Changes to a nanobody against a bacterial HEPN domain protein

The target was a bacterial HEPN domain-containing protein: MISVAELDNIARARIEDAKVLLTAGRYDGATYLCGYAVEVALKARICRTLNWTEFPSTGNEFQAYRSFQTHELDVLLRLSGQEARTKQNYFSLWNAVAIWKVESRYNVVGTVQQPDATAMIQAAEELVAVL

The starting nanobody, numbered sequentially rather than by an antibody scheme, was: EVQLVESGGRLVRTGGSLRLSCAASGFTISRASMGWFRQAPGKEREVVAAIYWYSGSPWHADSVKGRFTISRDNAKNTVYLQMNSLKPEDTAVYYCAAYARRPLRTIYKLYWGQGTQVTVSS

Predicted structure:
Amino acid sequence: MISVAELDNIARARIEDAKVLLTAGRYDGATYLCGYAVEVALKARICRTLNWTEFPSTGNEFQAYRSFQTHELDVLLRLSGQEARTKQNYFSLWNAVAIWKVESRYNVVGTVQQPDATAMIQAAEELVAVL
Amino acid sequence: EVQLVESGGRLVRTGGSLRLSCAASGFTISRASMGWFRQAPGKEREVVAAIYWYSGSPWHADSVKGRFTISRDNAKNTVYLQMNSLKPEDTAVYYCAAYARRPLRTIYKLYWGQGTQVTVSS
Repeated sequence: MISVAELDNIARARIEDAKVLLTAGRYDGATYLCGYAVEVALKARICRTLNWTEFPSTGNEFQAYRSFQTHELDVLLRLSGQEARTKQNYFSLWNAVAIWKVESRYNVVGTVQQPDATAMIQAAEELVAVL
Repeated sequence: EVQLVESGGRLVRTGGSLRLSCAASGFTISRASMGWFRQAPGKEREVVAAIYWYSGSPWHADSVKGRFTISRDNAKNTVYLQMNSLKPEDTAVYYCAAYARRPLRTIYKLYWGQGTQVTVSS
């Protein structure tokens, strides 16, 4: 189990990691980590919506919570109770991040360019602040 | 040049049906998020339905779920909104929107159509 406060800290740290990679011209890695920041922030929101103080973090802890064991941002957004509000109020921000898949770790090197990485990181930071 | 041209808005009676169309040019809708927004007098523009480029699955706002259906025809580069069981509260200007990138451009932008008026009478 991992606490909501630690989830918040992790989400912020992954945004800062992504900014460092962006500055170094490492756009594929920047967007990869940035997507995890959004995932972790959504898990913190899920906890708040359900009045949980912590979120499952191991396979054994997920035994009773299989639907929550996912990297799909749309599924996590739906579980968070924020889907309608996010898609209505933050349409552009959500579109900028929602392409993210954990499988992007297999993307050809150089697939992500600077403008796309910059836009995604900015959108992710803004979303994390309002989720 | 990106263009979105809506059509099909008109006056209909409560309980009626209407199909809106949005013809897109200057980009390929299969690589864009497409949405229908509406704005009633004195209210903020709100999204009612979307197809997100990353999933291809449609999303519908709770206020229209079960009554409205977004769809797309990639061959015609056109998005539709089928509106059934219309209510006076659905009266609004309906806008097509695209979160899209022009060919050979690197920046995604939000593009809007001119809007089409839907009026639902009692």

Every structure and outcome here reflects a computed view of the interface, not a laboratory measurement.

The first variant carried Y99V in the binder's CDR3 loop, where the tyrosine lay against target N95 and A96. In silico, its affinity declined relative to the starting design, which remained the incumbent. Valine kept N95 but lost A96, and binder Y54 lost its hydrogen bonds to target D74 and W94. New contacts farther along CDR3 apparently did not compensate.

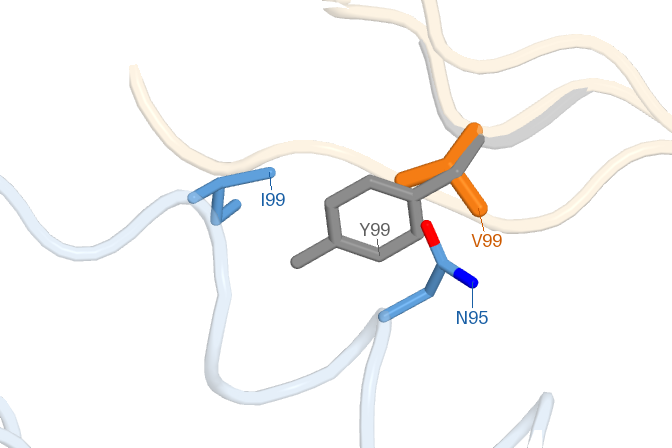
Y99V near target N95 and I99, with the old binder laid onto the new pose, the old side chain gray, the new one orange and target residues blue. These views use one predicted model apiece and draw its polar contacts as dashes; only those that persist from model to model count as bonds in the text.

Y108N replaced a CDR3 tyrosine that only grazed target D116. Predicted binding was preserved, and the incumbent stayed. Asparagine made no lasting contact, which suggests that the ring had contributed little in this pose.

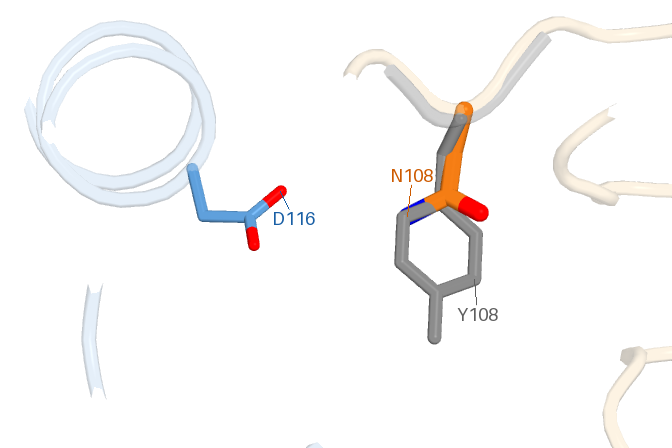
Y108N beside target D116.

Y54E put an acid in place of a CDR2 tyrosine that hydrogen-bonded to target D74 and W94 and rested against A98 and I99. The computed outcome was no real change in binding, and the change was not kept. Glutamate touched target V102 instead, while binder W53 gained target V102 and E103, and binder Y99 gained target I99. This new packing may have offset the lost bonds.

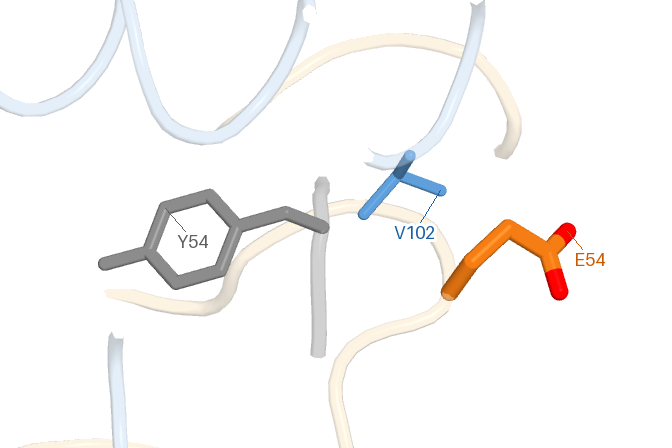
Y54E near target V102, with the old binder laid onto the new pose.

Y52F removed the hydroxyl from a CDR2 ring lying against target K87, F91 and N95. It was predicted to help binding, and this variant became the incumbent. Phenylalanine kept the same partners, and binder A50 now reached target F91. A buried hydroxyl is costly without a hydrogen-bond partner, so removing it may have let the loop settle more closely around F91.

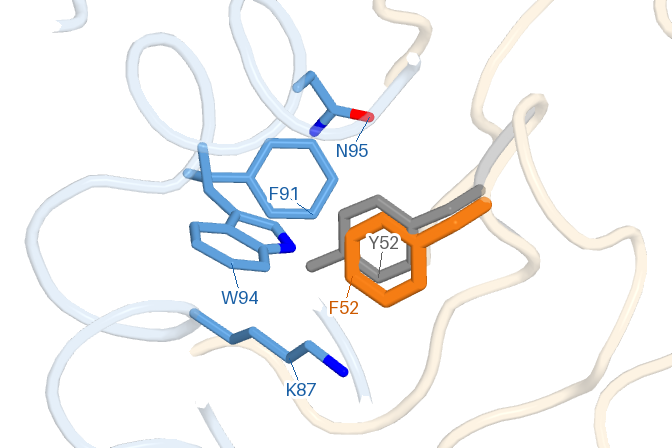
Y52F among target K87, F91, W94 and N95.

F52H exchanged that phenylalanine, with its contacts to target K87, F91 and N95, for a smaller, polar ring. The predicted call was binding sharply down, so F52 stayed. Histidine touched target D74 instead and the pose shifted, separating binder A50 from target F91 and breaking the salt bridge between binder R101 and target D116. The site seemed to prefer a nonpolar ring.

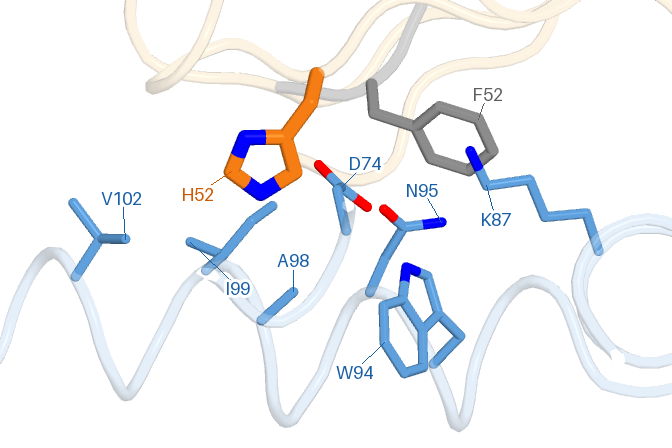
F52H with target D74, K87, W94, N95, A98, I99 and V102.

Y99S placed a small polar residue in CDR3, where the incumbent's tyrosine leaned on target S92, N95 and A96. Modelled affinity improved, making Y52F+Y99S the incumbent. Serine hydrogen-bonded to target S92 and N95 and touched F91. Binder S33 also gained packing against target F91 and N95, and binder F37 against target Q88. Since valine had not helped here, the likely benefit was small size combined with a hydroxyl that could bond to the helix.

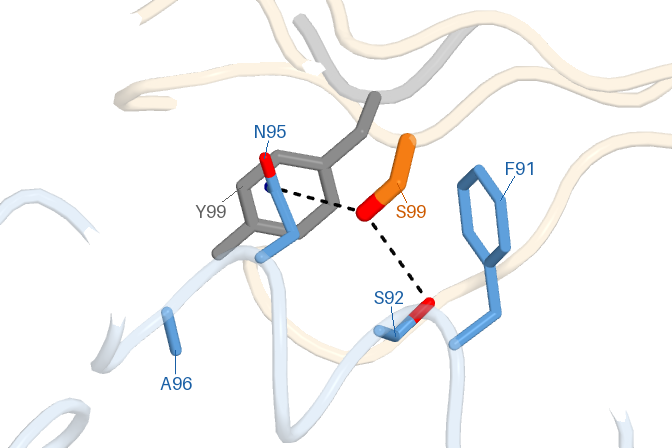
Y99S with target F91, S92, N95 and A96.

S33T added a methyl group to a CDR1 serine that touched target F91 and hydrogen-bonded to N95. Predicted binding diminished, and serine was retained. Threonine kept those contacts and binder Y54 regained target D74, but binder F37 lost target Q88 and binder W59 lost target A84. The extra bulk may have eased the binder away from that stretch of the target.

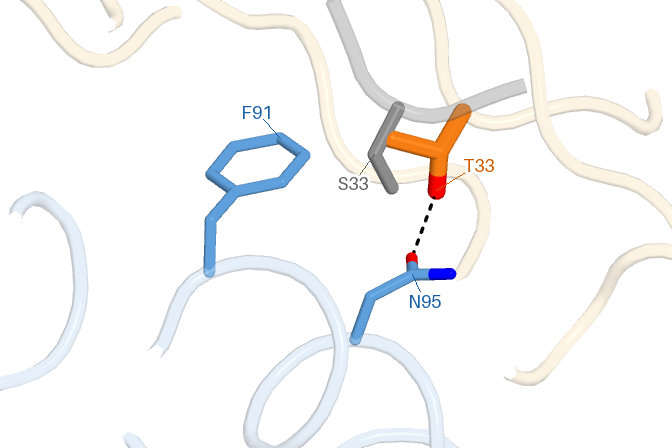
S33T beside target F91 and N95.

R102E reversed the charge of a CDR3 arginine that formed a salt bridge with target D116. The modelled outcome was essentially unchanged binding, and the incumbent stood. Glutamate found no stable partner, but binder R101, T106 and Y108 picked up target D116, T118 and N95, respectively. The bridge was perhaps worth little, as is common near solvent, or these contacts replaced it.

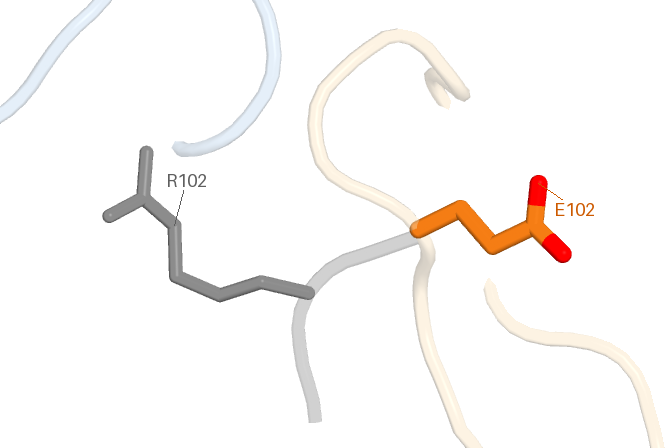
R102E, with the old binder laid onto the new pose and no target residue near enough to draw.

A100D introduced an acid at a CDR3 alanine that had no regular contact with the target. It hurt predicted binding and was dropped. The new residue made a backbone hydrogen bond to target N95 and binder Y54 bonded to target D74, but binder S33 lost its packing against N95. The cost of holding a polar side chain near the interface may have outweighed the new bonds.

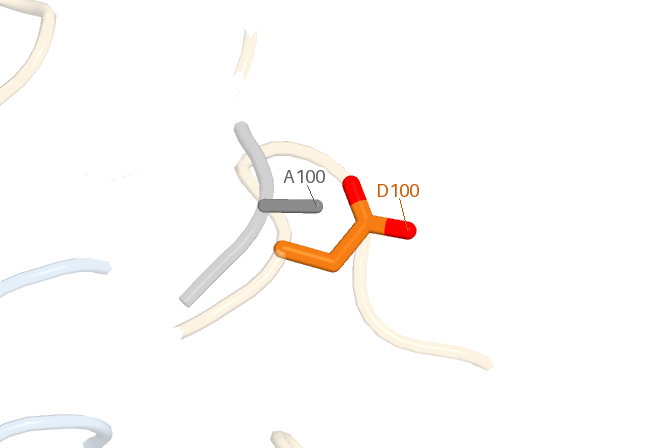
A100D, with no target residue close enough to be shown.

L110Y put a larger, aromatic side chain where a CDR3 leucine rested on target F91. The computed call was binding far down, and leucine stayed. The variant could not be placed reliably on the target, so there were no new contacts to interpret. One plausible reason is that tyrosine did not fit the space beside F91.

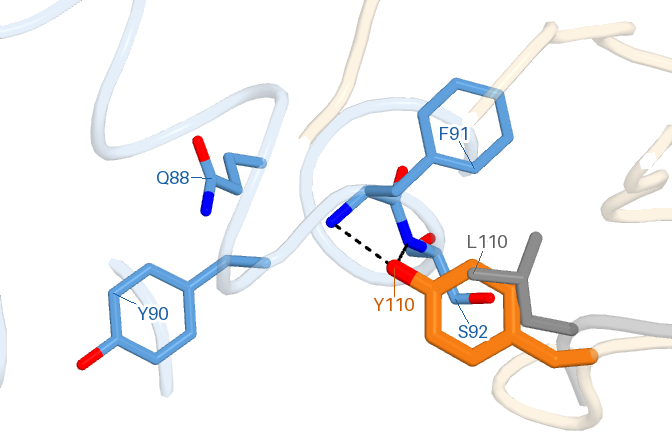
L110Y with target Q88, Y90, F91 and S92.

G35V added a branched side chain to a CDR1 glycine that just brushed target F91. In silico, affinity fell far below the incumbent's, and the change was discarded. No dependable binding arrangement emerged. Glycine may have mattered for the room it left for F91, since a position with little contact is not necessarily free to grow.

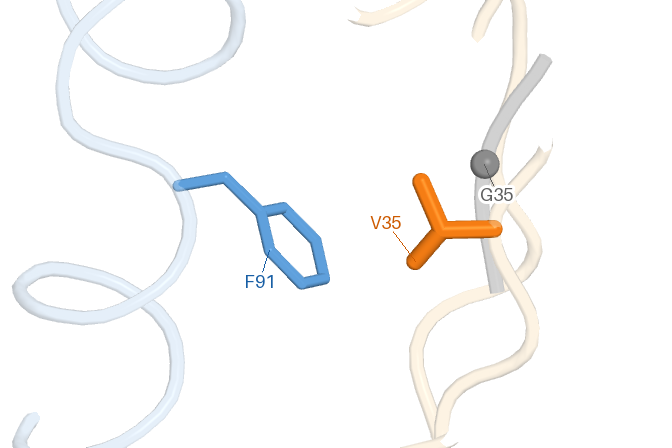
G35V beside target F91.

F52Y restored the original hydroxyl to the CDR2 ring, which by now touched target K87, F91, W94 and N95. Predicted binding was greatly diminished, so phenylalanine remained. Tyrosine kept all those neighbors, but binder framework residue V47 lost its backbone hydrogen bond to target Q88. The direction agreed with the earlier comparison of these rings, although the contacts hardly explain the size of the drop.

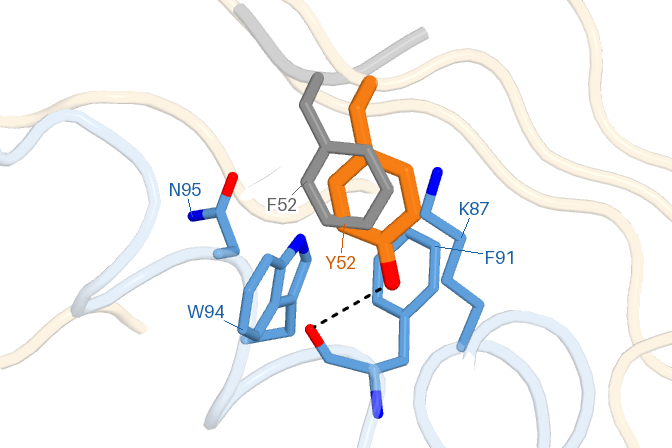
F52Y among target K87, F91, W94 and N95.

F52T swapped the same ring, seated against target K87, F91, W94 and N95, for a short side chain. The predicted outcome was a large loss of binding, and the incumbent held. Threonine kept no consistent contact, and although binder R101 and T106 gained target D116 and T118, that did not rescue it. It was probably too short to fill the site.

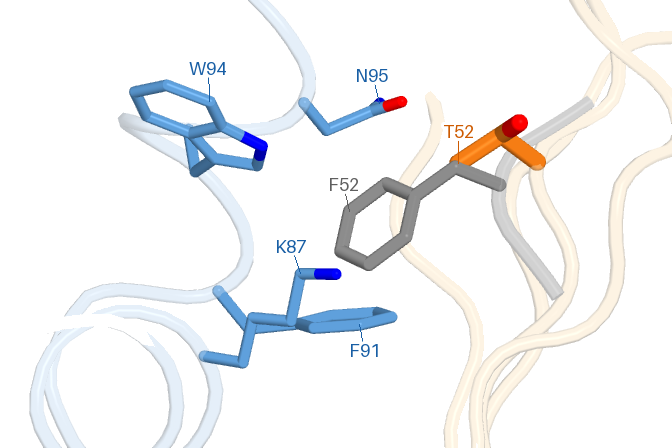
F52T among target K87, F91, W94 and N95.

L110V shortened the CDR3 leucine that lay on target F91. It did not appreciably change modelled binding and was not carried forward. Valine touched target F91 and S92, and CDR3 gained contacts with target D116, T118 and A119. Meanwhile binder A50 lost F91, and binder S99 lost its hydrogen bond to S92. Taken with L110Y, this suggests that the position accepted a smaller aliphatic group more readily than a bulky ring.

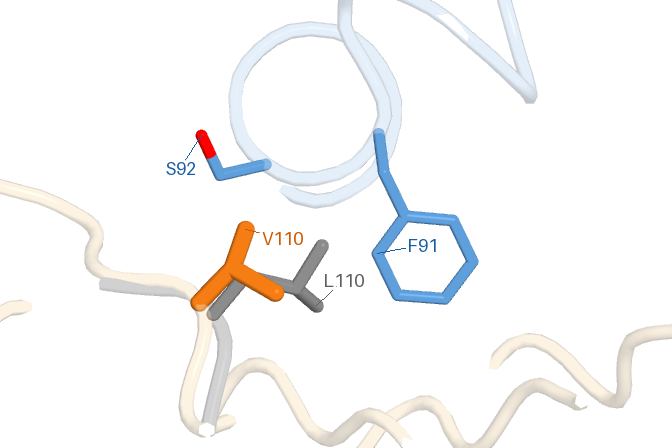
L110V beside target F91 and S92.

W53M replaced a CDR2 tryptophan that leaned on target I99. The predicted call was flat binding, and tryptophan stayed. Methionine only skimmed target N95, and binder Y54 lost target A98, but binder S99 added a backbone hydrogen bond to N95 and binder Y108 also reached it. The tryptophan's contact thus appeared replaceable.

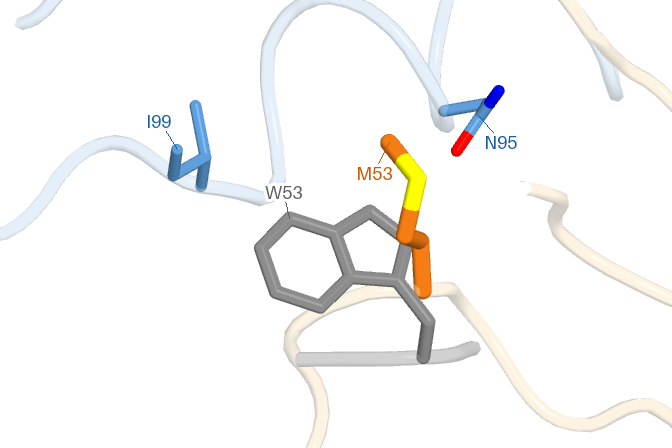
W53M near target N95 and I99.

S99V put a branched, nonpolar residue in place of the CDR3 serine that touched target F91 and hydrogen-bonded to S92 and N95. Computed affinity declined steeply, and serine was kept. Valine still touched F91 and N95 but made neither bond. The pose shifted, and binder S33 and F37 lost the packing they had gained with serine. This supported the inference that the position needed a compact hydrogen-bonding group.

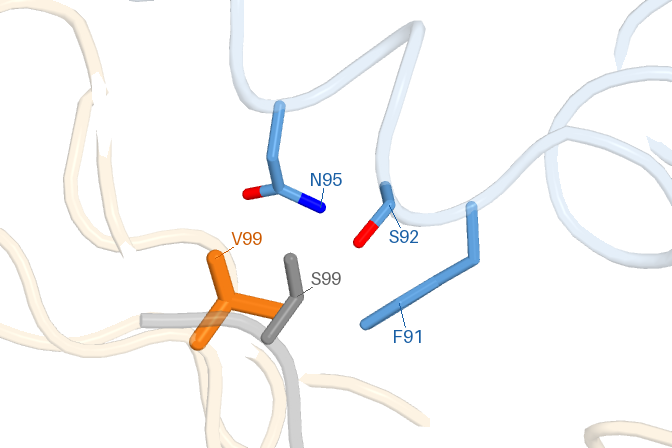
S99V with target F91, S92 and N95.

R101L made a CDR3 arginine hydrophobic, at a position with no persistent target contact in the incumbent. Predicted binding was much diminished, and arginine stayed. Leucine found no partner either, yet binder S33 lost packing against target N95, while binder F37 lost its contact with target Q88 and binder V47 its backbone bond to it. Direct contacts do not explain this result, though arginine may have supported the loop's shape.

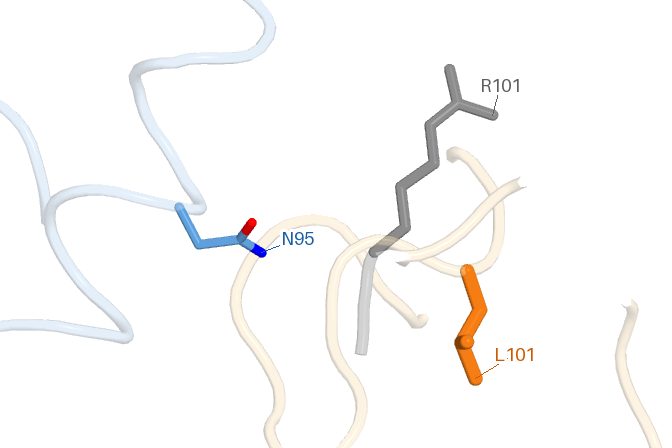
R101L near target N95.

A100N placed a neutral amide at the CDR3 alanine, which had no stable target partner. The modelled outcome was a loss of binding, and alanine was retained. Like aspartate, asparagine made a backbone hydrogen bond to target N95. Because both fared worse, added size or polarity is a likelier cause than negative charge alone.

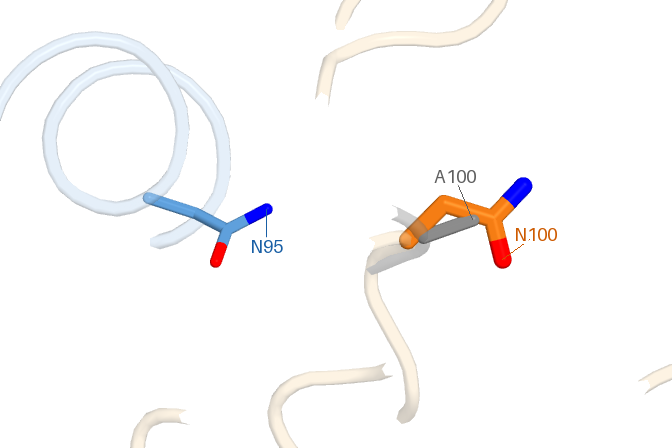
A100N near target N95.

The best design overall was Y52F+Y99S. It was predicted to bind far better than the starting nanobody, with moderate confidence in the modelled interface. Its sequence was: EVQLVESGGRLVRTGGSLRLSCAASGFTISRASMGWFRQAPGKEREVVAAIFWYSGSPWHADSVKGRFTISRDNAKNTVYLQMNSLKPEDTAVYYCAASARRPLRTIYKLYWGQGTQVTVSS

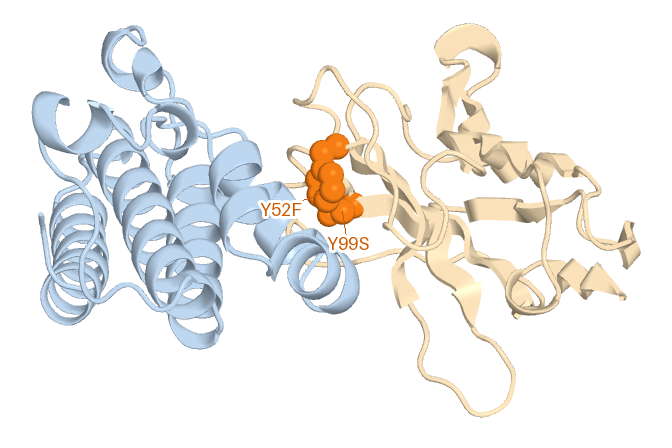
The whole final complex, with the target pale blue, the binder pale orange and the side chains changed by Y52F+Y99S as orange spheres.

The predictions favored a binder that fitted closely around target F91 and offered hydrogen bonds to S92 and N95 on the same helical surface. On the binder, that meant a nonpolar phenylalanine ring at 52, small serines at 33 and 99, glycine at 35, and leucine or valine at 110. Binder F37, V47, A50 and W59 extended the interface across target F91, Q88, K87 and E83, but were never varied.

Changes at binder positions 53, 54, 102 and 108 were tolerated without predicted gain, although Y108 was tested before it acquired its final contacts with target S92, L93, A119, Q122 and A123. The predictions disfavored extra bulk around target F91, polar or short side chains at binder position 52, valine at 99, and aspartate or asparagine at 100. They also favored keeping binder R101 over leucine, even though it made no lasting contact with the target in the final design.